A tryptophan at the end of a strand, just ahead of a short glycine-aspartate loop, is the landmark of this site on the HPr-rel-A system PqqD family protein from Sulfuricella. The binder is a nanobody (VHH).

Target sequence, possibly a single domain: MRLNQKWQVAAENELLYHSWGDEFVVYNGATGDTHLLGLAAAQVLLKLQQAPADTVSLAEWIAPLQQIEPDDEFVFFIEQILTDFDSLGIIEHTQL

Starting nanobody: EVQLVESGGGLVQAGGSLRLSCVASGITLEDEFMAWYRQPPGNERDWVATIFQEQINYADSVKGRFTVSRDNAKNTLYLQMNSLEPEDTATYYCWDLLINIWGQGTLVTVSS

The predicted pose of the binder on its target:
Amino acid sequence: MRLNQKWQVAAENELLYHSWGDEFVVYNGATGDTHLLGLAAAQVLLKLQQAPADTVSLAEWIAPLQQIEPDDEFVFFIEQILTDFDSLGIIEHTQL
Amino acid sequence: EVQLVESGGGLVQAGGSLRLSCVASGITLEDEFMAWYRQPPGNERDWVATIFQEQINYADSVKGRFTVSRDNAKNTLYLQMNSLEPEDTATYYCWDLLINIWGQGTLVTVSS
């Protein structure tokens, strides 16, 4: 999997969000699944709902929001989030 | 510079109503995941309501009394508070999840 390949929310998903305290929950209307997300994971998903993006771009965008540097460790942290979402069917690679 | 600025707080008697505003600058609020929180005196911030696209959710303690809305032309998030109780006394904050930014807060005091 290449870090510069773009991800998008899978077209048939209908995602419903809820937050309380520092916890975020997303319900996937397409699968009936409910997922508990940390802040960074929620930011990744919401950003992908706005537009497709690759791993490095997401890391560079999110890192300043959390007042950290988008170093290799953070890029791999974002890649892990994307991999988890992909395995759950929430996101997919763009075809173009 | 990105800012969220709350306003509309004040002193109101129990049973009364207030409408809070959260005006954004530096970002467009349309389709943002936004929330209202409140901090009662001497207590931690509590979640009040969330809005994202068409989805609006409320804390049980305010459901049926508070209404969230958004005016995209004014880049403003609203919290309409009806049937206010003394327990609603708090500083109210708006929050944007995507950029993780808070407003400065607006104080609501509900007297008996």

Numbering runs sequentially along each chain and follows no antibody scheme. All structures and binding effects here are inferred by computation, and none has been observed experimentally. Each round applies one or more mutations to the template, the best design so far. The first template is the starting nanobody, which has no reliably modelled position on the target.

What does T50V do in the nanobody's CDR2? It scores below the template. Valine keeps threonine's branched shape but replaces its hydroxyl with a methyl group. Neither design can be placed on the target with confidence, so no particular contact explains the drop, and Thr50 stays.

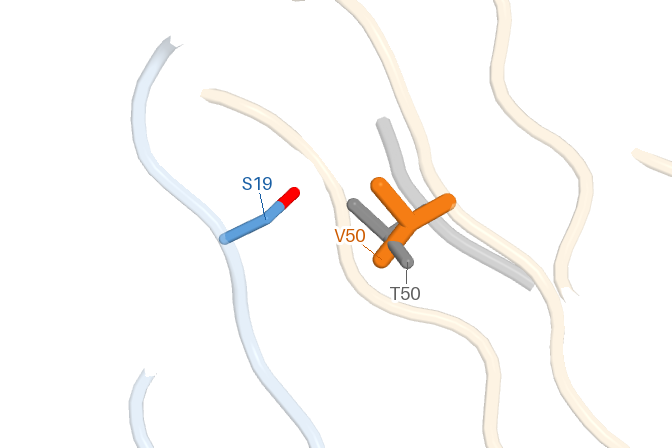
T50V near target Ser19, with the old side chain in gray, the new one in orange and target residues in blue. Throughout, dashed lines are the polar contacts of just the one model drawn; some don't hold up in repeat predictions, and the text doesn't count them.

How do Q53R and N57S fare together in CDR2? The pair scores about level with the template. One mutation adds a positive charge and the other shortens a polar side chain, but the binding arrangement remains uncertain. Neither is carried forward.

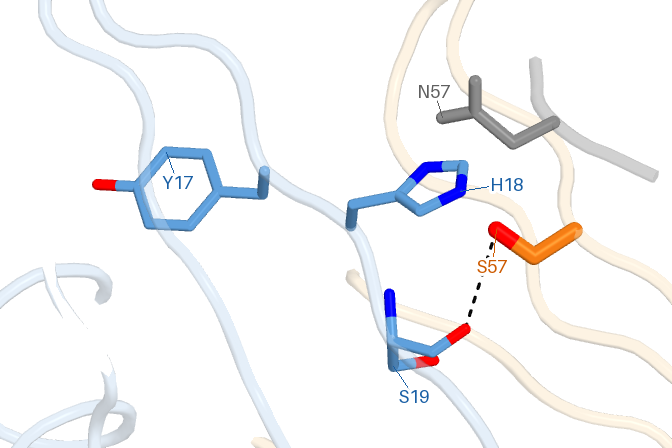
N57S with target Tyr17, His18 and Ser19.

What happens when F52N and Q53A in CDR2 join N100F in CDR3? This combination is predicted to impair binding. CDR2 loses an aromatic ring and some bulk, while CDR3 gains a ring. With no dependable model of the complex, the cause stays open and the template is unchanged.

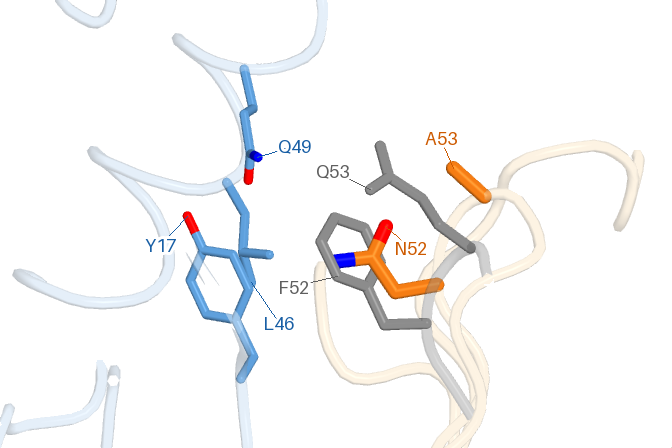
F52N and Q53A with target Tyr17, Leu46 and Gln49.

What is the effect of L98Y and N100M, both in CDR3? The variant scores below the template and is set aside. Tyrosine brings a ring and a hydroxyl, and methionine replaces an amide with a flexible, nonpolar chain. The nanobody still has no settled placement from which to read a reason.

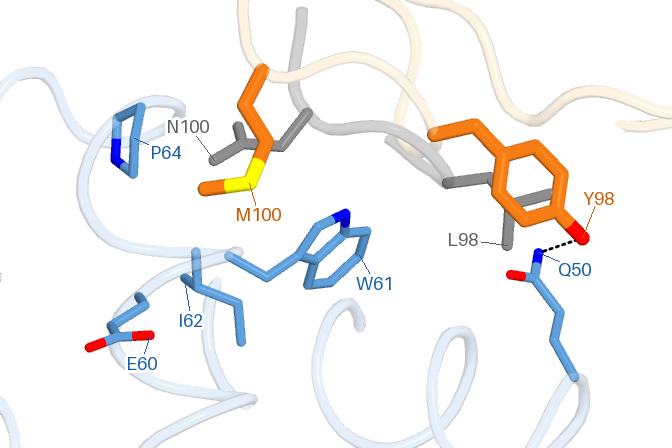
L98Y and N100M near target Gln50, Trp61 and Pro64, with the old binder laid onto the new pose.

How does F33I in CDR1 combine with L98F in CDR3? Predicted binding weakens. Both positions remain hydrophobic, with a ring removed from one and added to the other. Contacts are again too uncertain to interpret, and both mutations are dropped.

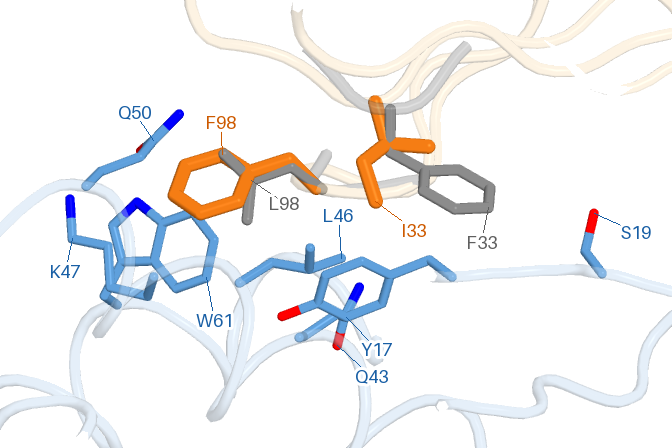
F33I and L98F with target Tyr17, Ser19, Gln43, Leu46 and Trp61.

What comes of Q55W in CDR2 with I99W in CDR3? The result scores below the template, which stays in place. Tryptophan offers a broad surface for burial, but it needs a matching surface to lie against. These additions yield no convincing complex.

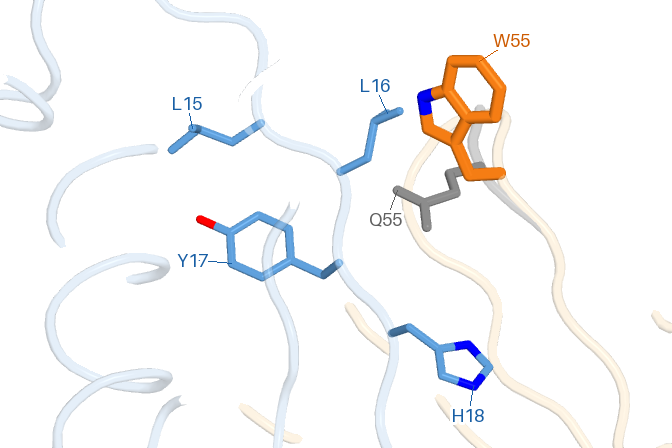
Q55W alongside target Leu15, Leu16, Tyr17 and His18.

How does CDR3 respond to L97I and N100P? The pair is predicted to improve binding greatly, and it becomes the template. A well-defined complex now appears. Nanobody Ile97 nestles among target Phe24, Leu39, Gln43 and Leu46, and its backbone forms a hydrogen bond with Gln43. Nanobody Pro100 rests against target Leu65.

Isoleucine branches close to the backbone and proline restricts backbone rotation, so the pair may hold CDR3 in a shape that suits this largely hydrophobic patch. Because they arrive together, neither can claim the gain alone.

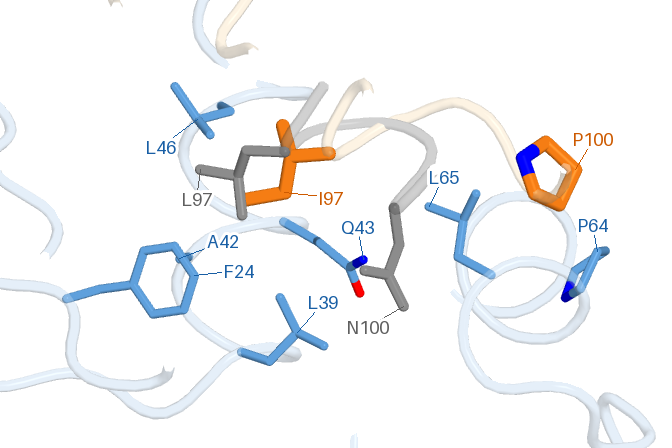
L97I and N100P with target Phe24, Leu39, Gln43, Leu46 and Leu65.

What follows from F33L in CDR1 with F52W and Q55Y in CDR2? The trio scores above the template and is carried forward. Nanobody Leu33 keeps the old phenylalanine's contacts with target Phe24 and Leu46 but no longer reaches Ser19. At nanobody position 52, phenylalanine lay against target Tyr17 and Leu46, whereas tryptophan covers Leu16 and Tyr17.

Nanobody Tyr55 gives up glutamine's hydrogen bond to target His18, while still touching that residue and adding Leu16. Broader aromatic coverage of this strand plausibly outweighs the lost bond, although the individual contributions are unresolved.

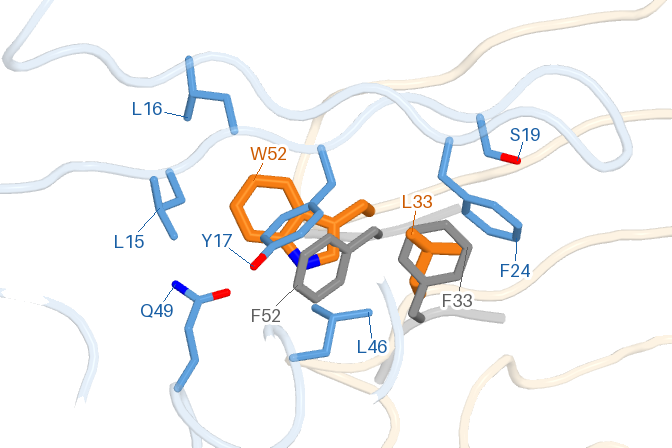
F33L and F52W with target Leu16, Tyr17, Ser19, Phe24 and Leu46.

What does T50S do on its own in CDR2? It is predicted to improve binding, and Ser50 joins the template. The nanobody's threonine simply leaned on target Ser19, while serine keeps that contact and adds a hydrogen bond to it. Removing the methyl group probably frees the hydroxyl to face its partner. Since nothing else is mutated, the gain belongs to this position.

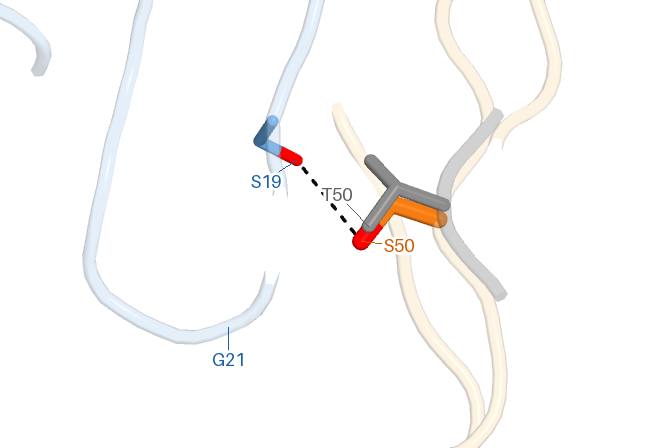
T50S with target Ser19 and Gly21.

How do L33W in CDR1 and I97A and P100L in CDR3 fare as a set? They score far below the template and are discarded. Before the change, nanobody Leu33 and Ile97 both meet target Phe24 and Leu46, and Pro100 meets Leu65. Afterward, the nanobody cannot be positioned reliably. Tryptophan may crowd the shared patch, alanine may leave a gap, and leucine may loosen the loop, but this round cannot separate those possibilities.

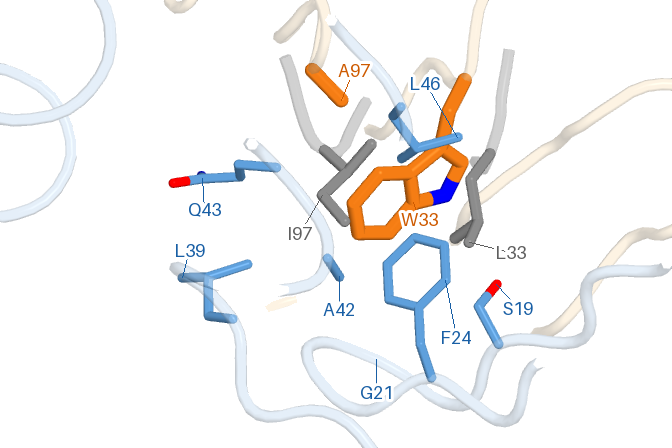
L33W and I97A with target Phe24, Leu39, Ala42, Gln43 and Leu46.

What happens if W52F and Y55Q in CDR2 accompany I97F in CDR3? Predicted binding falls sharply, so the template stands. Nanobody Phe52 trades target Leu16 for Leu46 while keeping Tyr17, and Gln55 touches Leu16 and His18 as tyrosine did.

Nanobody Phe97 retains the backbone hydrogen bond to target Gln43, but it lies against Gly21 and Phe24 and gives up isoleucine's packing with Leu39, Ala42, Gln43 and Leu46. A flat ring seems poorly matched to that helix face, though the CDR2 reversions may share the cost.

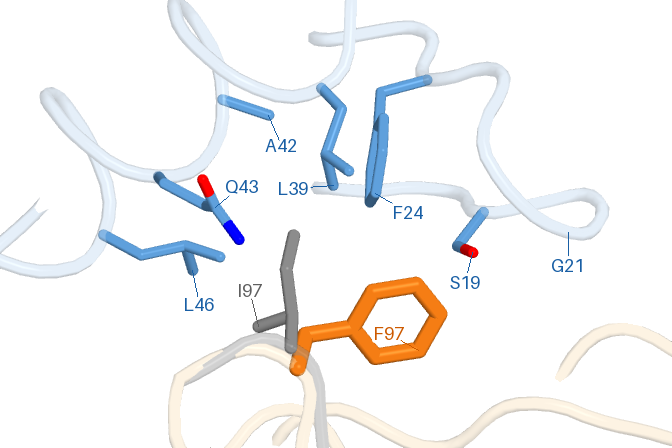
I97F with target Gly21, Phe24, Leu39, Gln43 and Leu46.

What do S50Y, W52F and N57E do to CDR2? Together they are predicted to impair binding severely, and none is kept. In the template, nanobody Ser50 hydrogen-bonds to target Ser19, Trp52 covers Leu16 and Tyr17, and Asn57 hydrogen-bonds to His18 and Trp20. The variant has no trustworthy placement. Tyrosine may be too large for serine's space, and glutamate is longer than asparagine, charged and unable to donate a hydrogen bond.

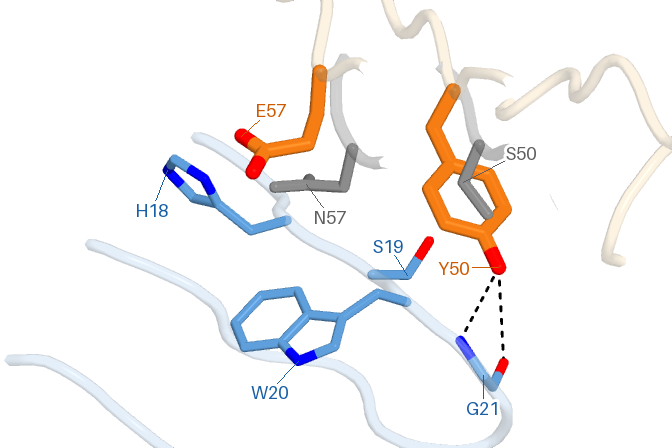
S50Y and N57E with target His18, Ser19, Trp20 and Gly21.

How does N57M fare by itself in CDR2? It scores below the template, so Asn57 remains. Methionine still lies against target Trp20 but loses asparagine's hydrogen bonds to His18 and Trp20.

Other contacts appear: nanobody Tyr37 and Ser50 hydrogen-bond to the backbones of target Gly21 and Ser19, respectively, and nanobody Trp95 touches target Phe24. These evidently do not compensate, which suggests that the amide at position 57 is worth more than extra nonpolar bulk.

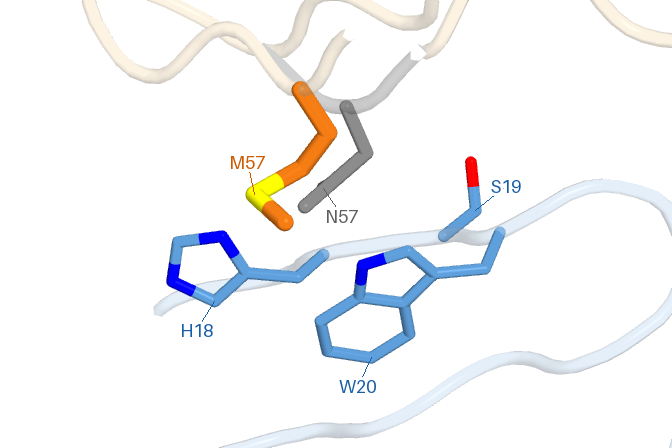
N57M with target His18, Ser19 and Trp20.

What is the result of M34I in CDR1 with S50T and W52F in CDR2? The set is predicted to impair binding and is not adopted. Nanobody residue 34 has no lasting contact with the target in either form. Thr50 loses the hydrogen bond to target Ser19, and Phe52 again exchanges Leu16 for Leu46. The drop agrees with serine's earlier advantage over threonine, so it does not independently establish the value of Trp52.

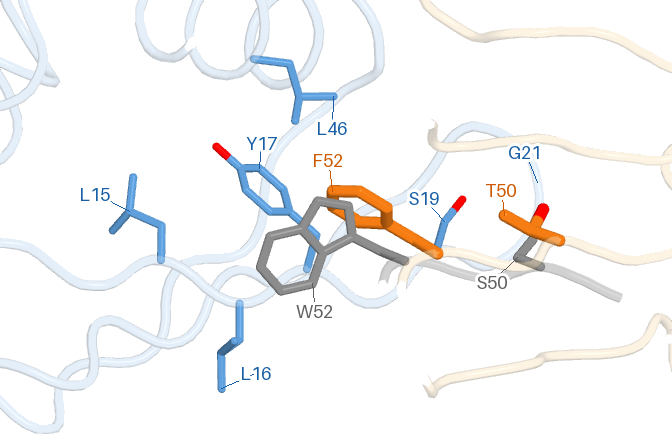
W52F and S50T with target Leu16, Tyr17, Ser19 and Leu46.

How do Y55F in CDR2 and I99L in CDR3 compare with the template? They score above it, and both are carried forward. Nanobody Phe55 lies against target Leu16 and His18 just as tyrosine did, and residue 99 only grazes target Leu65 before and after. The tyrosine hydroxyl appears dispensable, but the unchanged contacts do not explain the gain or show which mutation supplies it.

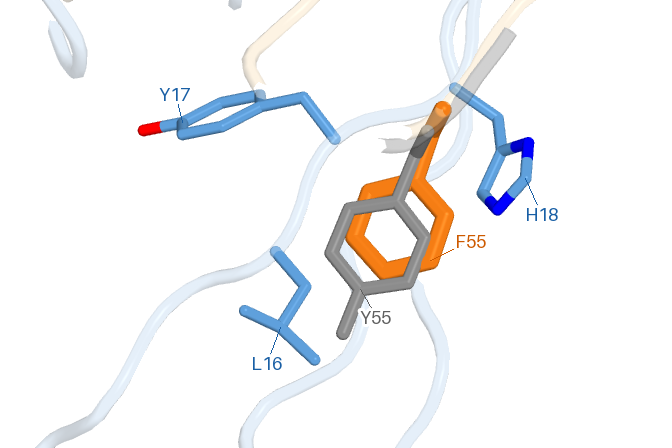
Y55F with target Leu16, Tyr17 and His18.

What comes of N57W in CDR2 with W95E and L98K in CDR3? The variant scores far below the template and is rejected. Nanobody Asn57 had hydrogen-bonded to target His18 and Trp20, Trp95 had rested on Leu39, and Leu98 had met Gln43 and Leu46. After the mutations, no clear binding arrangement survives. Placing charges against target leucines is probably costly, and replacing the small amide with a bulky ring may add to the damage.

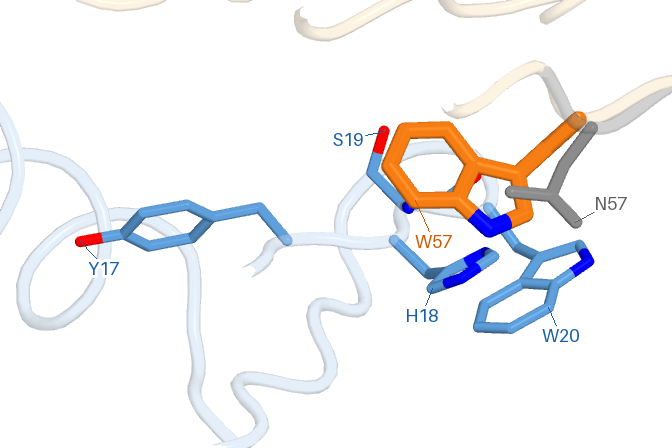
N57W with target Tyr17, His18, Ser19 and Trp20, with the variant laid onto the earlier design's pose.

The best design overall is the template holding F33L, T50S, F52W, Q55F, L97I, I99L and N100P. It scores far above the starting nanobody, and its interface is predicted with confidence.

Final nanobody: EVQLVESGGGLVQAGGSLRLSCVASGITLEDELMAWYRQPPGNERDWVASIWQEFINYADSVKGRFTVSRDNAKNTLYLQMNSLEPEDTATYYCWDILLPIWGQGTLVTVSS

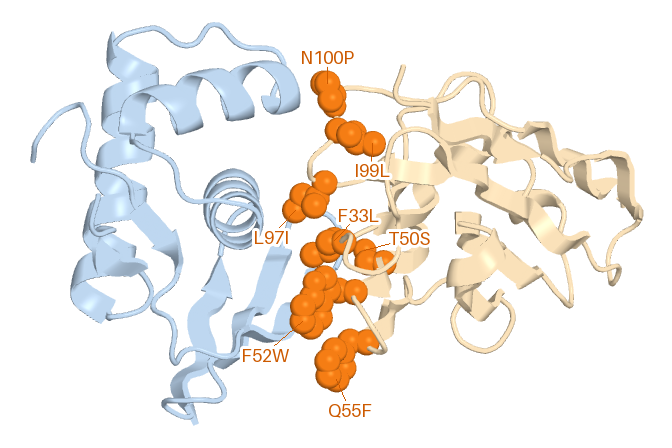
The whole final complex, with the target in pale blue, the binder in pale orange and side chains that differ from the start as orange spheres.

For this target, the predictions favor hydrophobic packing against the helices and Phe24. Nanobody Ile97 sits at the center, meeting target Phe24, Leu39, Gln43 and Leu46 and bonding through its backbone to Gln43. Nanobody Leu33, Trp95 and Leu98 supply nonpolar side chains around it, and Pro100 reaches target Leu65.

Along the target strand from Leu16 to Trp20, the predictions favor a mix of rings and small polar groups. Nanobody Trp52 and Phe55 cover target Leu16, Tyr17 and His18, while framework Trp47 lies against target Trp20 and Gly21. The preferences at two nanobody positions are supported by single mutations: serine at 50, bonding to target Ser19, and asparagine at 57, bonding to target His18 and Trp20.

The predictions argue against threonine at nanobody position 50 and methionine at 57. With less certainty, because these mutations come in groups, they also disfavor large rings at 33, 50 and 57, alanine or phenylalanine at 97, loss of proline at 100, and charges at 57, 95 and 98.